A binder for this site on the self-protective colicin-like immunity protein of Actinomycetes faced a problem of mixed chemistry. Leucine, tryptophan and methionine side chains lay among many aspartates and glutamates, and covering such a surface risks stripping water from charged groups without offering them a partner in return.

Target sequence: MTGPGLDEIEAWFDAVLSGRVTRDEADRWAMRWLRDDSAGLVELDAEQLWALDLLGGIDLPDGSGAGFLHSEEQVREWRDEVRVRRRQSA

Starting minibinder, 64 residues: MKTLEEIIKEIEEKIKSGELAEVLQFIIEALQEFRDDPDIRVLLDMYKDVKDEYRELIKKEKEQ

Co-folded model of the target and the binder:
């Protein structure tokens, strides 16, 4: 079983940034793949693992509990890096 | 210039401090710096483990 391509992962980042999905929804989607990888059901390559690990945990609260650990600017930077890597692999 | 091995040791020491939110941000920065390193899976595994520990810490604090 192969995991999602970078194009699909990028789309999830875009959806979070646009508000089409919540951070909780994006975390759940990414964590399914990460869990399956840990169980040996899926083999993720380094780029897939890297991108999914950024998306998994996107819902983590900050230390105060009033917001998210990872800022919108940080998430946008991750989306941009995923986009660069996707274009380089094309 | 720090090596990946030196960064891993720093992460291990930072985890002992208990400031896991800071550790998570530190690992994120390291993931960017070492993004092309063949041993990056070590950092990714550490990030995953610290995320799990952070989730448990927050859950425990809510139960208190």
């Amino acid at each position: 079983m192969t995991g999602p391509g970078l194009d699909e992962i990028e789309a999830w980042f875009d959806a979070v940034l646009s508000g089409r999905v919540t951070r909780d929804e994006a975390d759940r989607w990414a964590m399914r793949w990460l869990r399956d990888d840990s169980a040996g059901l899926v083999e993720l390559d380094a780029e897939q693992l890297w991108a999914l690990d950024l998306l998994g945990g996107i819902d983590l609260p900050d230390g105060s509990g009033a917001g998210f650990l990872h800022s919108e600017e940080q998430v946008r930077e991750w989306r941009d890096e995923v986009r660069v890597r996707r274009r380089q692999s094309a | 210039m720090k090596t990946l091995e030196e960064i891993i040791k720093e992460i291990e020491e930072k985890i002992k401090s208990g400031e896991l939110a800071e550790v998570l941000q530190f690992i994120i920065e390291a993931l960017q710096e070492f993004r092309d390193d063949p041993d990056i899976r070590v950092l990714l595994d550490m990030y995953k483990d610290v995320k799990d520990e952070y989730r448990e810490l927050i859950k425990k604090e809510k139960e208190q």

All structures and binding effects described here were predicted by computation, and none was measured. Each trial made one or more replacements in the best binder so far, called the baseline.

## Trial 1: R35S

Arg35, in a binder loop, formed a salt bridge with target Glu81 while resting against the like-charged Arg85. With R35S, predicted binding stayed about level, and the baseline stood. Ser35 hydrogen-bonded to target Arg85, and relief from repulsion may have offset the lost salt bridge and contacts lost elsewhere.

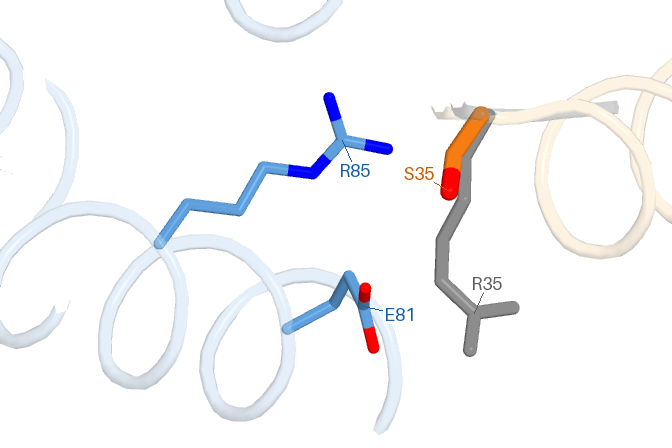
R35S near target Glu81 and Arg85, with the old side chain in gray, the new one in orange and target residues in blue. These views use one predicted model apiece and draw its polar contacts as dashes; the discussion ignores those that don't recur across predictions.

## Trial 2: Q25K

Gln25, on binder helix 2, hydrogen-bonded to the target's Gln74 and Leu69 backbone. In the Q25K variant, predicted recognition of the target improved, making this the new baseline. Lys25 gave up both bonds and lay against target Leu69. The contacts alone did not explain the gain, but a positive charge plausibly suited the acidic target.

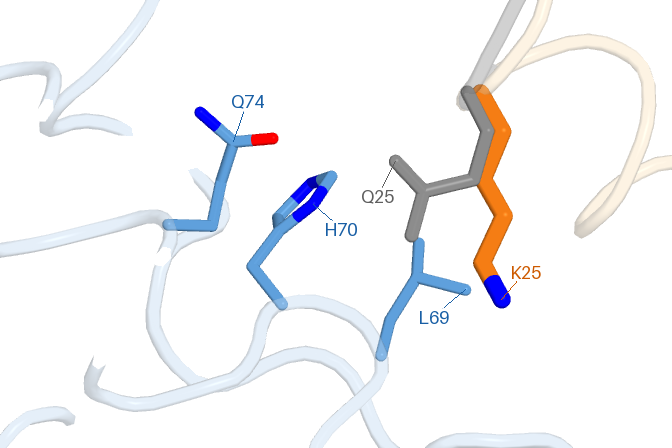
Q25K beside target Leu69, His70 and Gln74.

## Trial 3: K51R

Lys51, on binder helix 3, formed a salt bridge with target Asp53, hydrogen-bonded to the Asp53 and Gly56 backbones, and touched Gly56 and Leu60. What K51R did was sharply reduce predicted binding. Arg51 kept the polar contacts but left target Leu60, while binder Arg41 lost target Asp37 and Leu49, and binder Lys48 lost target Ser38. The bulkier guanidinium group may have unsettled the helix despite conserving the charge.

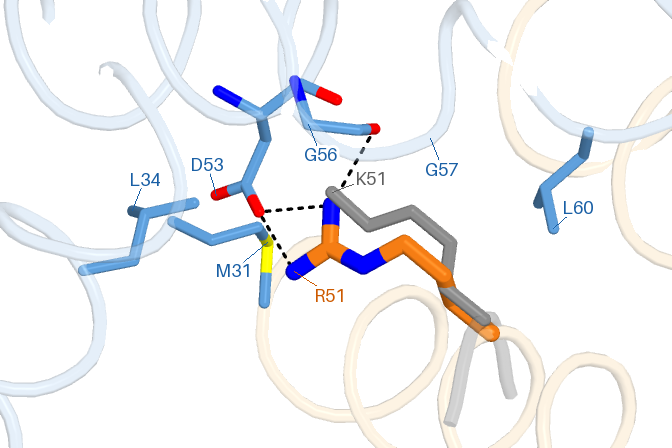
K51R among target Asp53, Gly56 and Leu60.

## Trial 4: I28V

Ile28, on binder helix 2, rested on target Trp78. I28V was expected to leave binding much as it was, and was not kept. Valine still reached the tryptophan, suggesting that isoleucine's extra carbon added little.

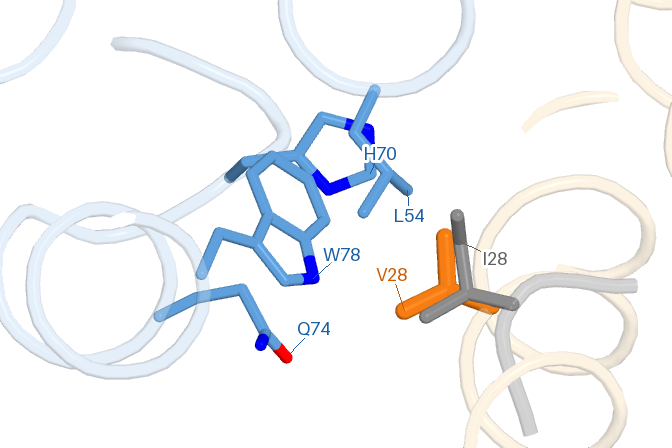
I28V near target Leu54 and Trp78.

## Trial 5: L44E

Leu44, on binder helix 3, lay against target Leu49, Trp50 and Asp53. With L44E, predicted binding went down. Glu44 lost that packing and put a negative charge beside target Asp53, whose salt bridge to binder Lys51 disappeared. Repulsion and lost nonpolar contact probably outweighed the new contacts that binder Leu31 and Tyr47 made with the aspartate.

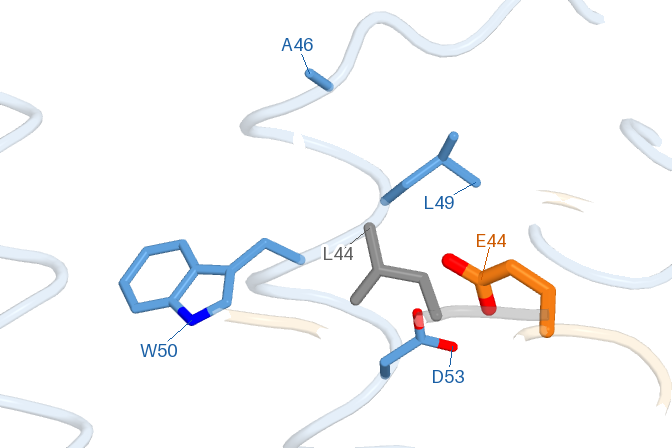
L44E facing target Leu49, Trp50 and Asp53.

## Trial 6: K25M

Binder Lys25 leaned on target Leu69. In the K25M variant, modelled recognition was poorer than in the baseline. Methionine, similar in length but neutral, touched the same leucine, supporting the inference that lysine's advantage lay in its charge.

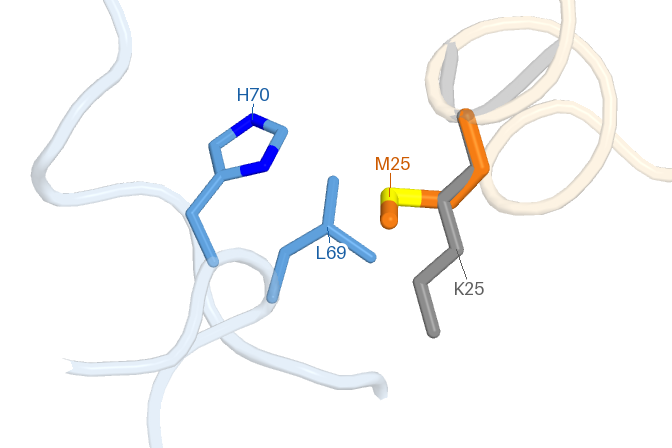
K25M beside target Leu69 and His70.

## Trial 7: R35K

Binder Arg35 paired with target Glu81, close to target Arg85. In essence, R35K left predicted binding as it was, and the baseline was retained. Lys35 only grazed those residues, so an attraction and a repulsion may have faded together.

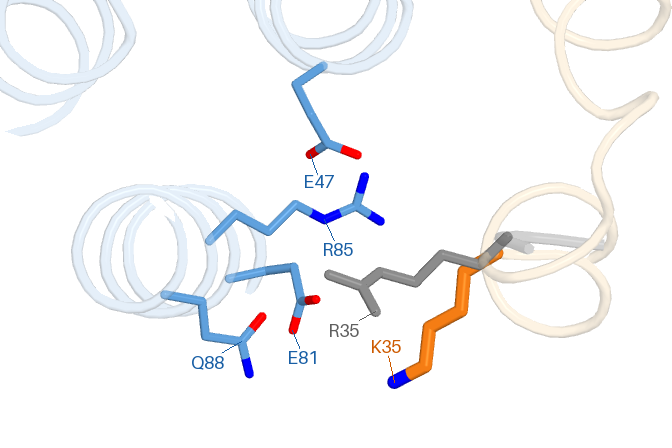
R35K near target Glu81 and Arg85.

## Trial 8: R35W

The same binder arginine, bridged to target Glu81 and near Arg85, was next replaced by tryptophan. R35W was expected to weaken binding greatly. Trp35 lay against target Arg85 without a salt bridge. Since serine and lysine had also lost that bridge at no evident cost, the large, rigid ring was the likelier cause.

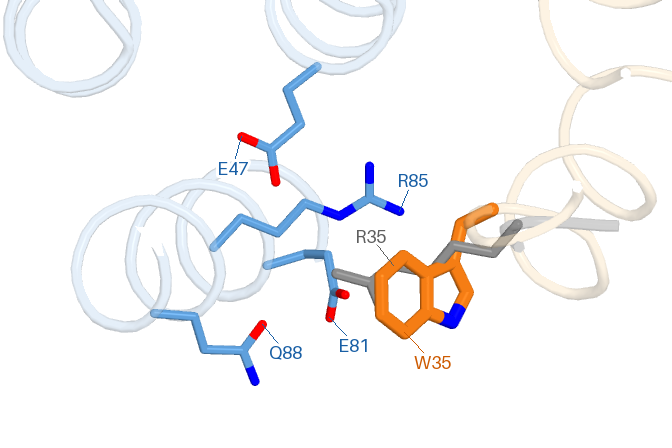
R35W near target Glu47, Glu81 and Arg85.

## Trial 9: I58V

Ile58, late in binder helix 3, touched target Pro61. With I58V, computed binding hardly moved, and isoleucine stayed. Valine met the same proline, which apparently accepted either branched side chain.

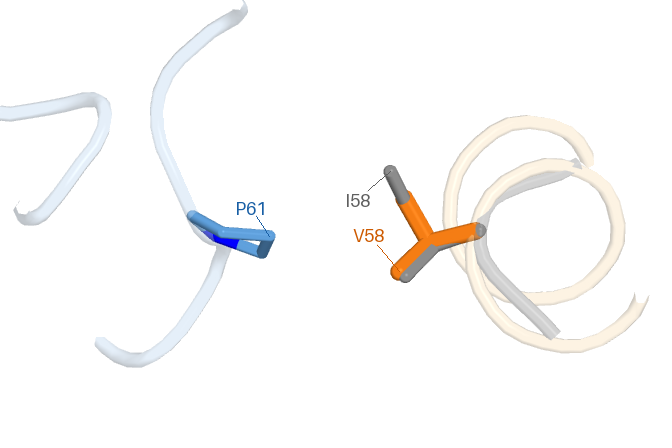
I58V beside target Pro61.

## Trial 10: L44V

Binder Leu44 contacted target Leu49, Trp50 and Asp53. In the L44V variant, predicted recognition improved, and the replacement was carried forward. Val44 retained only the Asp53 contact, but binder Ile28, Leu31 and Gln32 now reached target Leu54, Asp53 and Trp50, respectively. A shorter nonpolar side chain may have let helix 2 settle closer, even though binder Lys48 and Lys51 lost some hydrogen bonding.

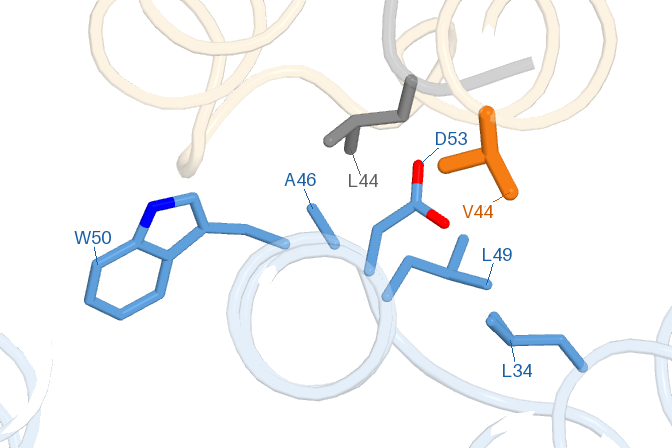
L44V facing target Leu34, Leu49, Trp50 and Asp53.

## Trial 11: L31A+Q32A+K51M

On binder helix 2, Leu31 touched target Asp53 and Gln32 touched target Trp50. Binder Lys51 held the target through a salt bridge to Asp53, a hydrogen bond to the Gly56 backbone, and packing against Gly56 and Leu60. What L31A+Q32A+K51M did was boost predicted binding, and all three replacements entered the baseline.

The alanines scarcely reached the target, while Met51 exchanged polar contacts for packing against target Met31 and Leu60. Binder Val44, Asp45 and Tyr47 gained contacts with target Leu34, Ser38 and Gly56, respectively, although contacts with target Leu54 and His70 lapsed. Less bulk on helix 2 and a nonpolar residue at position 51 may have seated helix 3 better, but no single replacement could be credited.

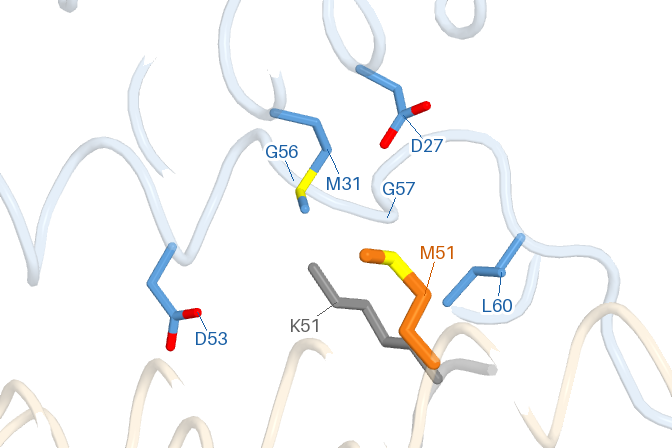
K51M among target Met31, Asp53, Gly56 and Leu60.

## Trial 12: R41W+M51T+R55V

All three positions lay on binder helix 3. Arg41 paired with target Asp37, touched target Leu49 and hydrogen-bonded to the backbone of target Leu44. Met51 covered target Met31 and Leu60, and Arg55 paired with target Asp27 and Asp59 while touching Leu60. R41W+M51T+R55V was expected to weaken binding severely. The binder adopted a different pose, in which Trp41 and Val55 had no lasting partners and Thr51 only brushed the target. Removing salt bridges at both ends of the helix probably contributed, though the effects were not separated.

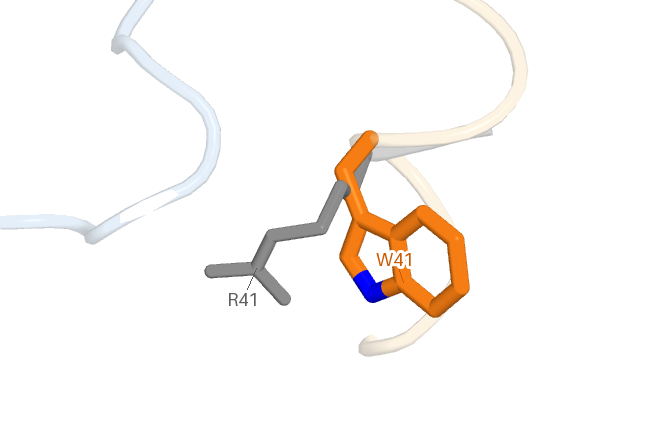
R41W, with the old binder superimposed on the new pose and no target residue near enough to draw.

## Trial 13: I40V

Ile40, early in binder helix 3, nestled against target Ala46, Leu49 and Trp50. With I40V, predicted binding stayed roughly put, and the baseline was unchanged. Valine lost the tryptophan but kept target Ala46 and Leu49, which seemed sufficient.

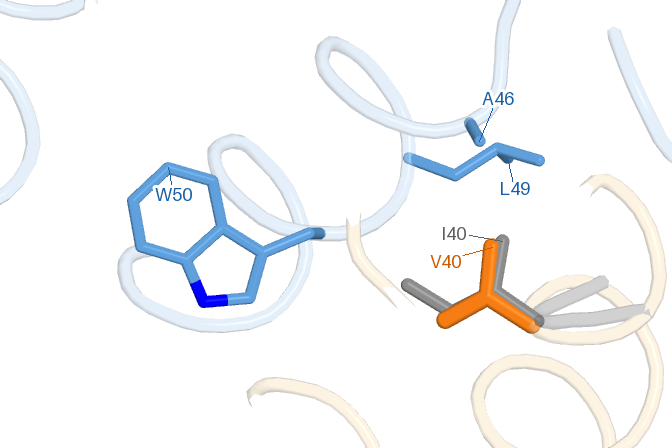
I40V beside target Ala46, Leu49 and Trp50.

## Trial 14: I40K

Lysine next replaced binder Ile40 on the patch formed by target Ala46, Leu49 and Trp50. In the I40K variant, predicted recognition was far poorer than in the baseline. Lys40 touched target Leu49 and Trp50 and hydrogen-bonded to the Ala46 backbone, but binder Val44 lost target Leu34 and Leu49, and binder Arg35 lost a backbone hydrogen bond to target Glu47. Placing a charge on this nonpolar patch was probably costly.

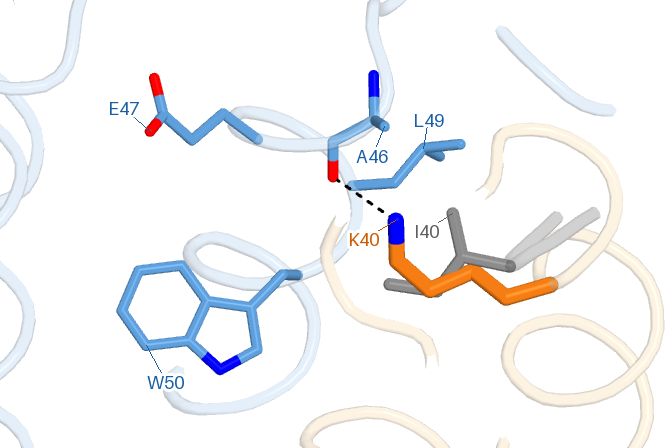
I40K near target Ala46, Glu47, Leu49 and Trp50.

## Trial 15: I40A

Binder Ile40, in contact with target Ala46, Leu49 and Trp50, was then shortened to alanine. The effect of I40A was to reduce predicted binding steeply. Ala40 made no persistent contact, and the binder again lost its backbone bond to target Glu47 and the packing of Val44 on target Leu34. Being nonpolar was apparently not enough if the side chain could not reach the patch.

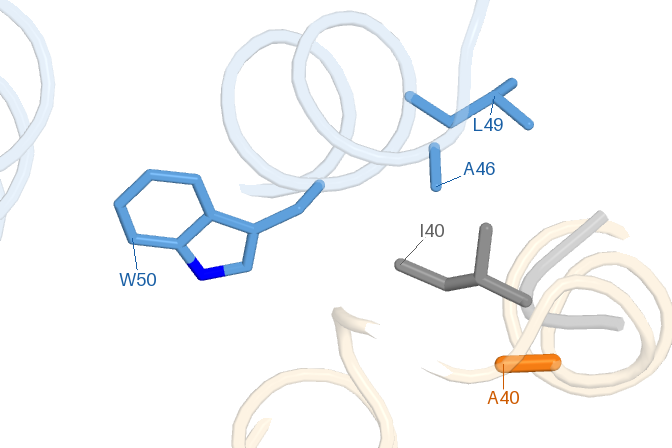
I40A with target Ala46, Leu49 and Trp50.

## Trial 16: R35W+V44Q+R55K

Binder Arg35 now lay against target Trp50 and Arg85 and shared a backbone hydrogen bond with Glu47. Binder Val44 touched target Leu34, Leu49 and Asp53, and binder Arg55 bridged target Asp27 and Asp59 while resting on Leu60. R35W+V44Q+R55K was expected to weaken binding greatly. Trp35 met target Glu47 and Arg85, Gln44 lost target Leu34, Lys55 lost target Asp59, and binder Asp36 lost its salt bridge to target Arg85. Trial 8 made the tryptophan a likely contributor, but the other replacements may have added to the loss.

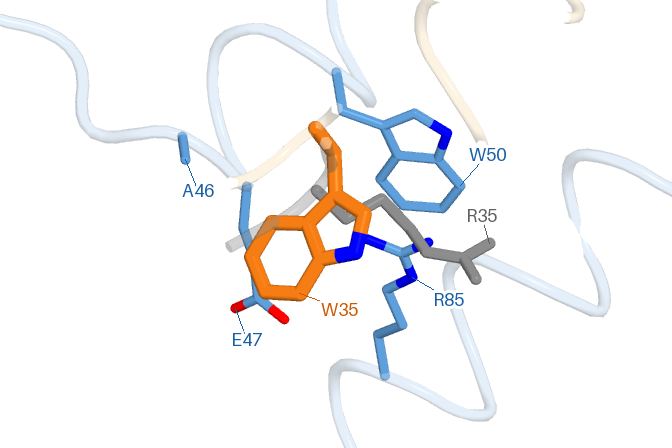
R35W near target Glu47, Trp50 and Arg85.

## Trial 17: K25Q+I28P+M51K

Binder Lys25 touched target Leu69, Ile28 touched target Trp78, and Met51 touched target Met31 and Leu60. With K25Q+I28P+M51K, predicted binding went down. Gln25 recovered its original hydrogen bonds, Pro28 still met the tryptophan, and Lys51 regained its salt bridge to target Asp53, while binder Val44 lost target Leu34. The added polar contacts thus did not ensure a gain. Proline's tendency to disrupt helices, or either reversion, could have been responsible.

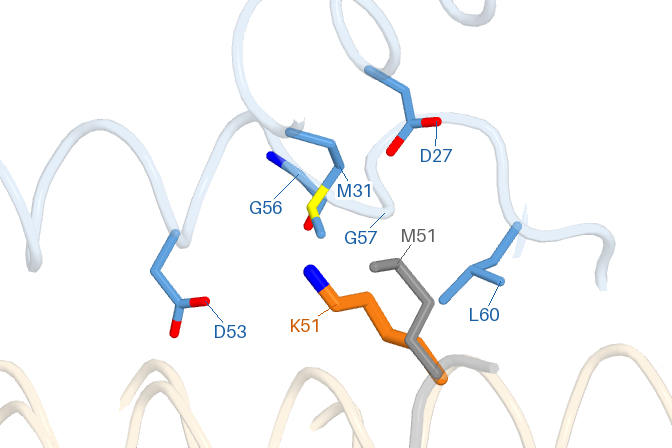
M51K among target Met31, Asp53, Gly56 and Leu60.

## Trial 18: I28L

Binder Ile28 sat against target Trp78. In the I28L variant, predicted recognition was about equal to that of the baseline, which was kept. Leu28 touched target Asp53 as well as Trp78, and binder Lys48 gained a hydrogen bond to the backbone of target Leu34. As with valine, the exact aliphatic shape seemed to matter little.

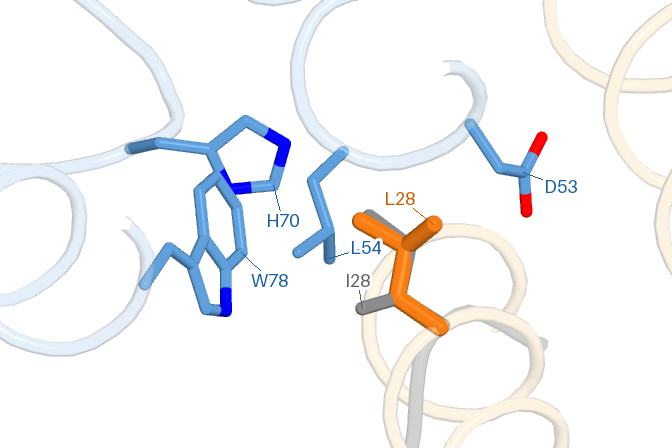
I28L near target Asp53 and Trp78.

## Trial 19: V23A

Val23, on binder helix 2, had no stable contact with the target. V23A essentially left predicted binding as it was, and was not adopted. Ala23 found no partner either, as expected for a position outside the interface.

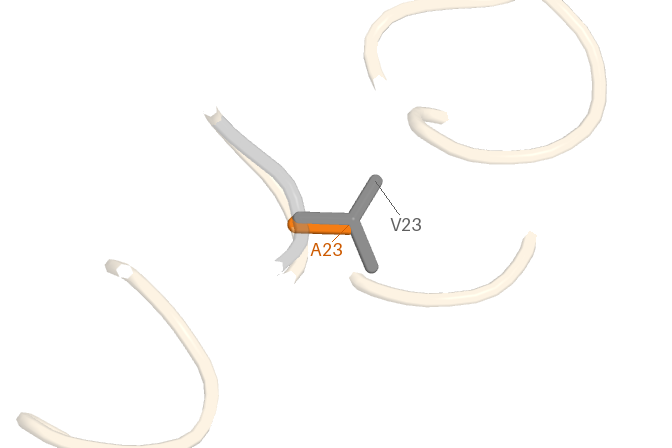
V23A, with no target residue near enough to draw.

## The resulting design

The best design overall came from trial 11 and carried Q25K+L31A+Q32A+L44V+K51M. It was predicted to bind far better than the starting design, and its interface was modelled with confidence.

Final sequence: MKTLEEIIKEIEEKIKSGELAEVLKFIIEAAAEFRDDPDIRVLVDMYKDVMDEYRELIKKEKEQ

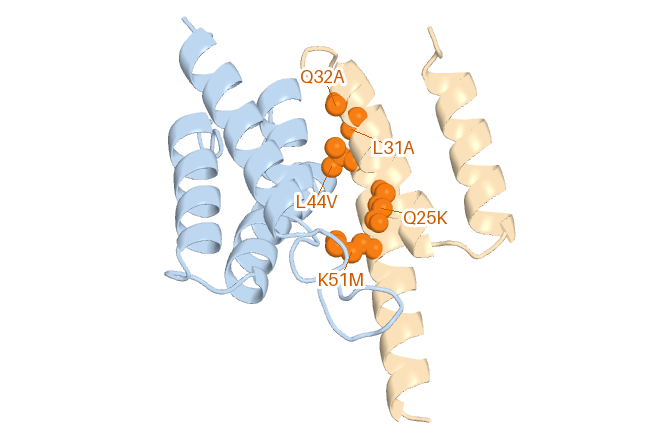
The whole final complex, with the target in pale blue, the binder in pale orange and side chains that differ from the start as orange spheres.

The predictions favored an interface carried mainly by binder helix 3, with nonpolar side chains sized to their sites. Position 40 needed isoleucine or valine against target Ala46 and Leu49. Position 44 did best with valine, and methionine at 51, tested together with alanines at 31 and 32, covered target Met31 and Leu60. Flanking this packing, binder Arg41 paired with target Asp37, and binder Arg55 with target Asp27 and Asp59, although neither arginine was replaced alone. Binder Asp45, Tyr47, Lys48 and Tyr54 supplied hydrogen bonds but were never varied.

Elsewhere on the binder, the predictions favored lysine at 25 and accepted each branched aliphatic residue tried at 28 and 58, opposite target Trp78 and Pro61. Position 35 tolerated arginine, lysine or serine. They disfavored tryptophan at 35, lysine or alanine at 40, arginine at 51, and a negative charge at 44 beside target Asp53.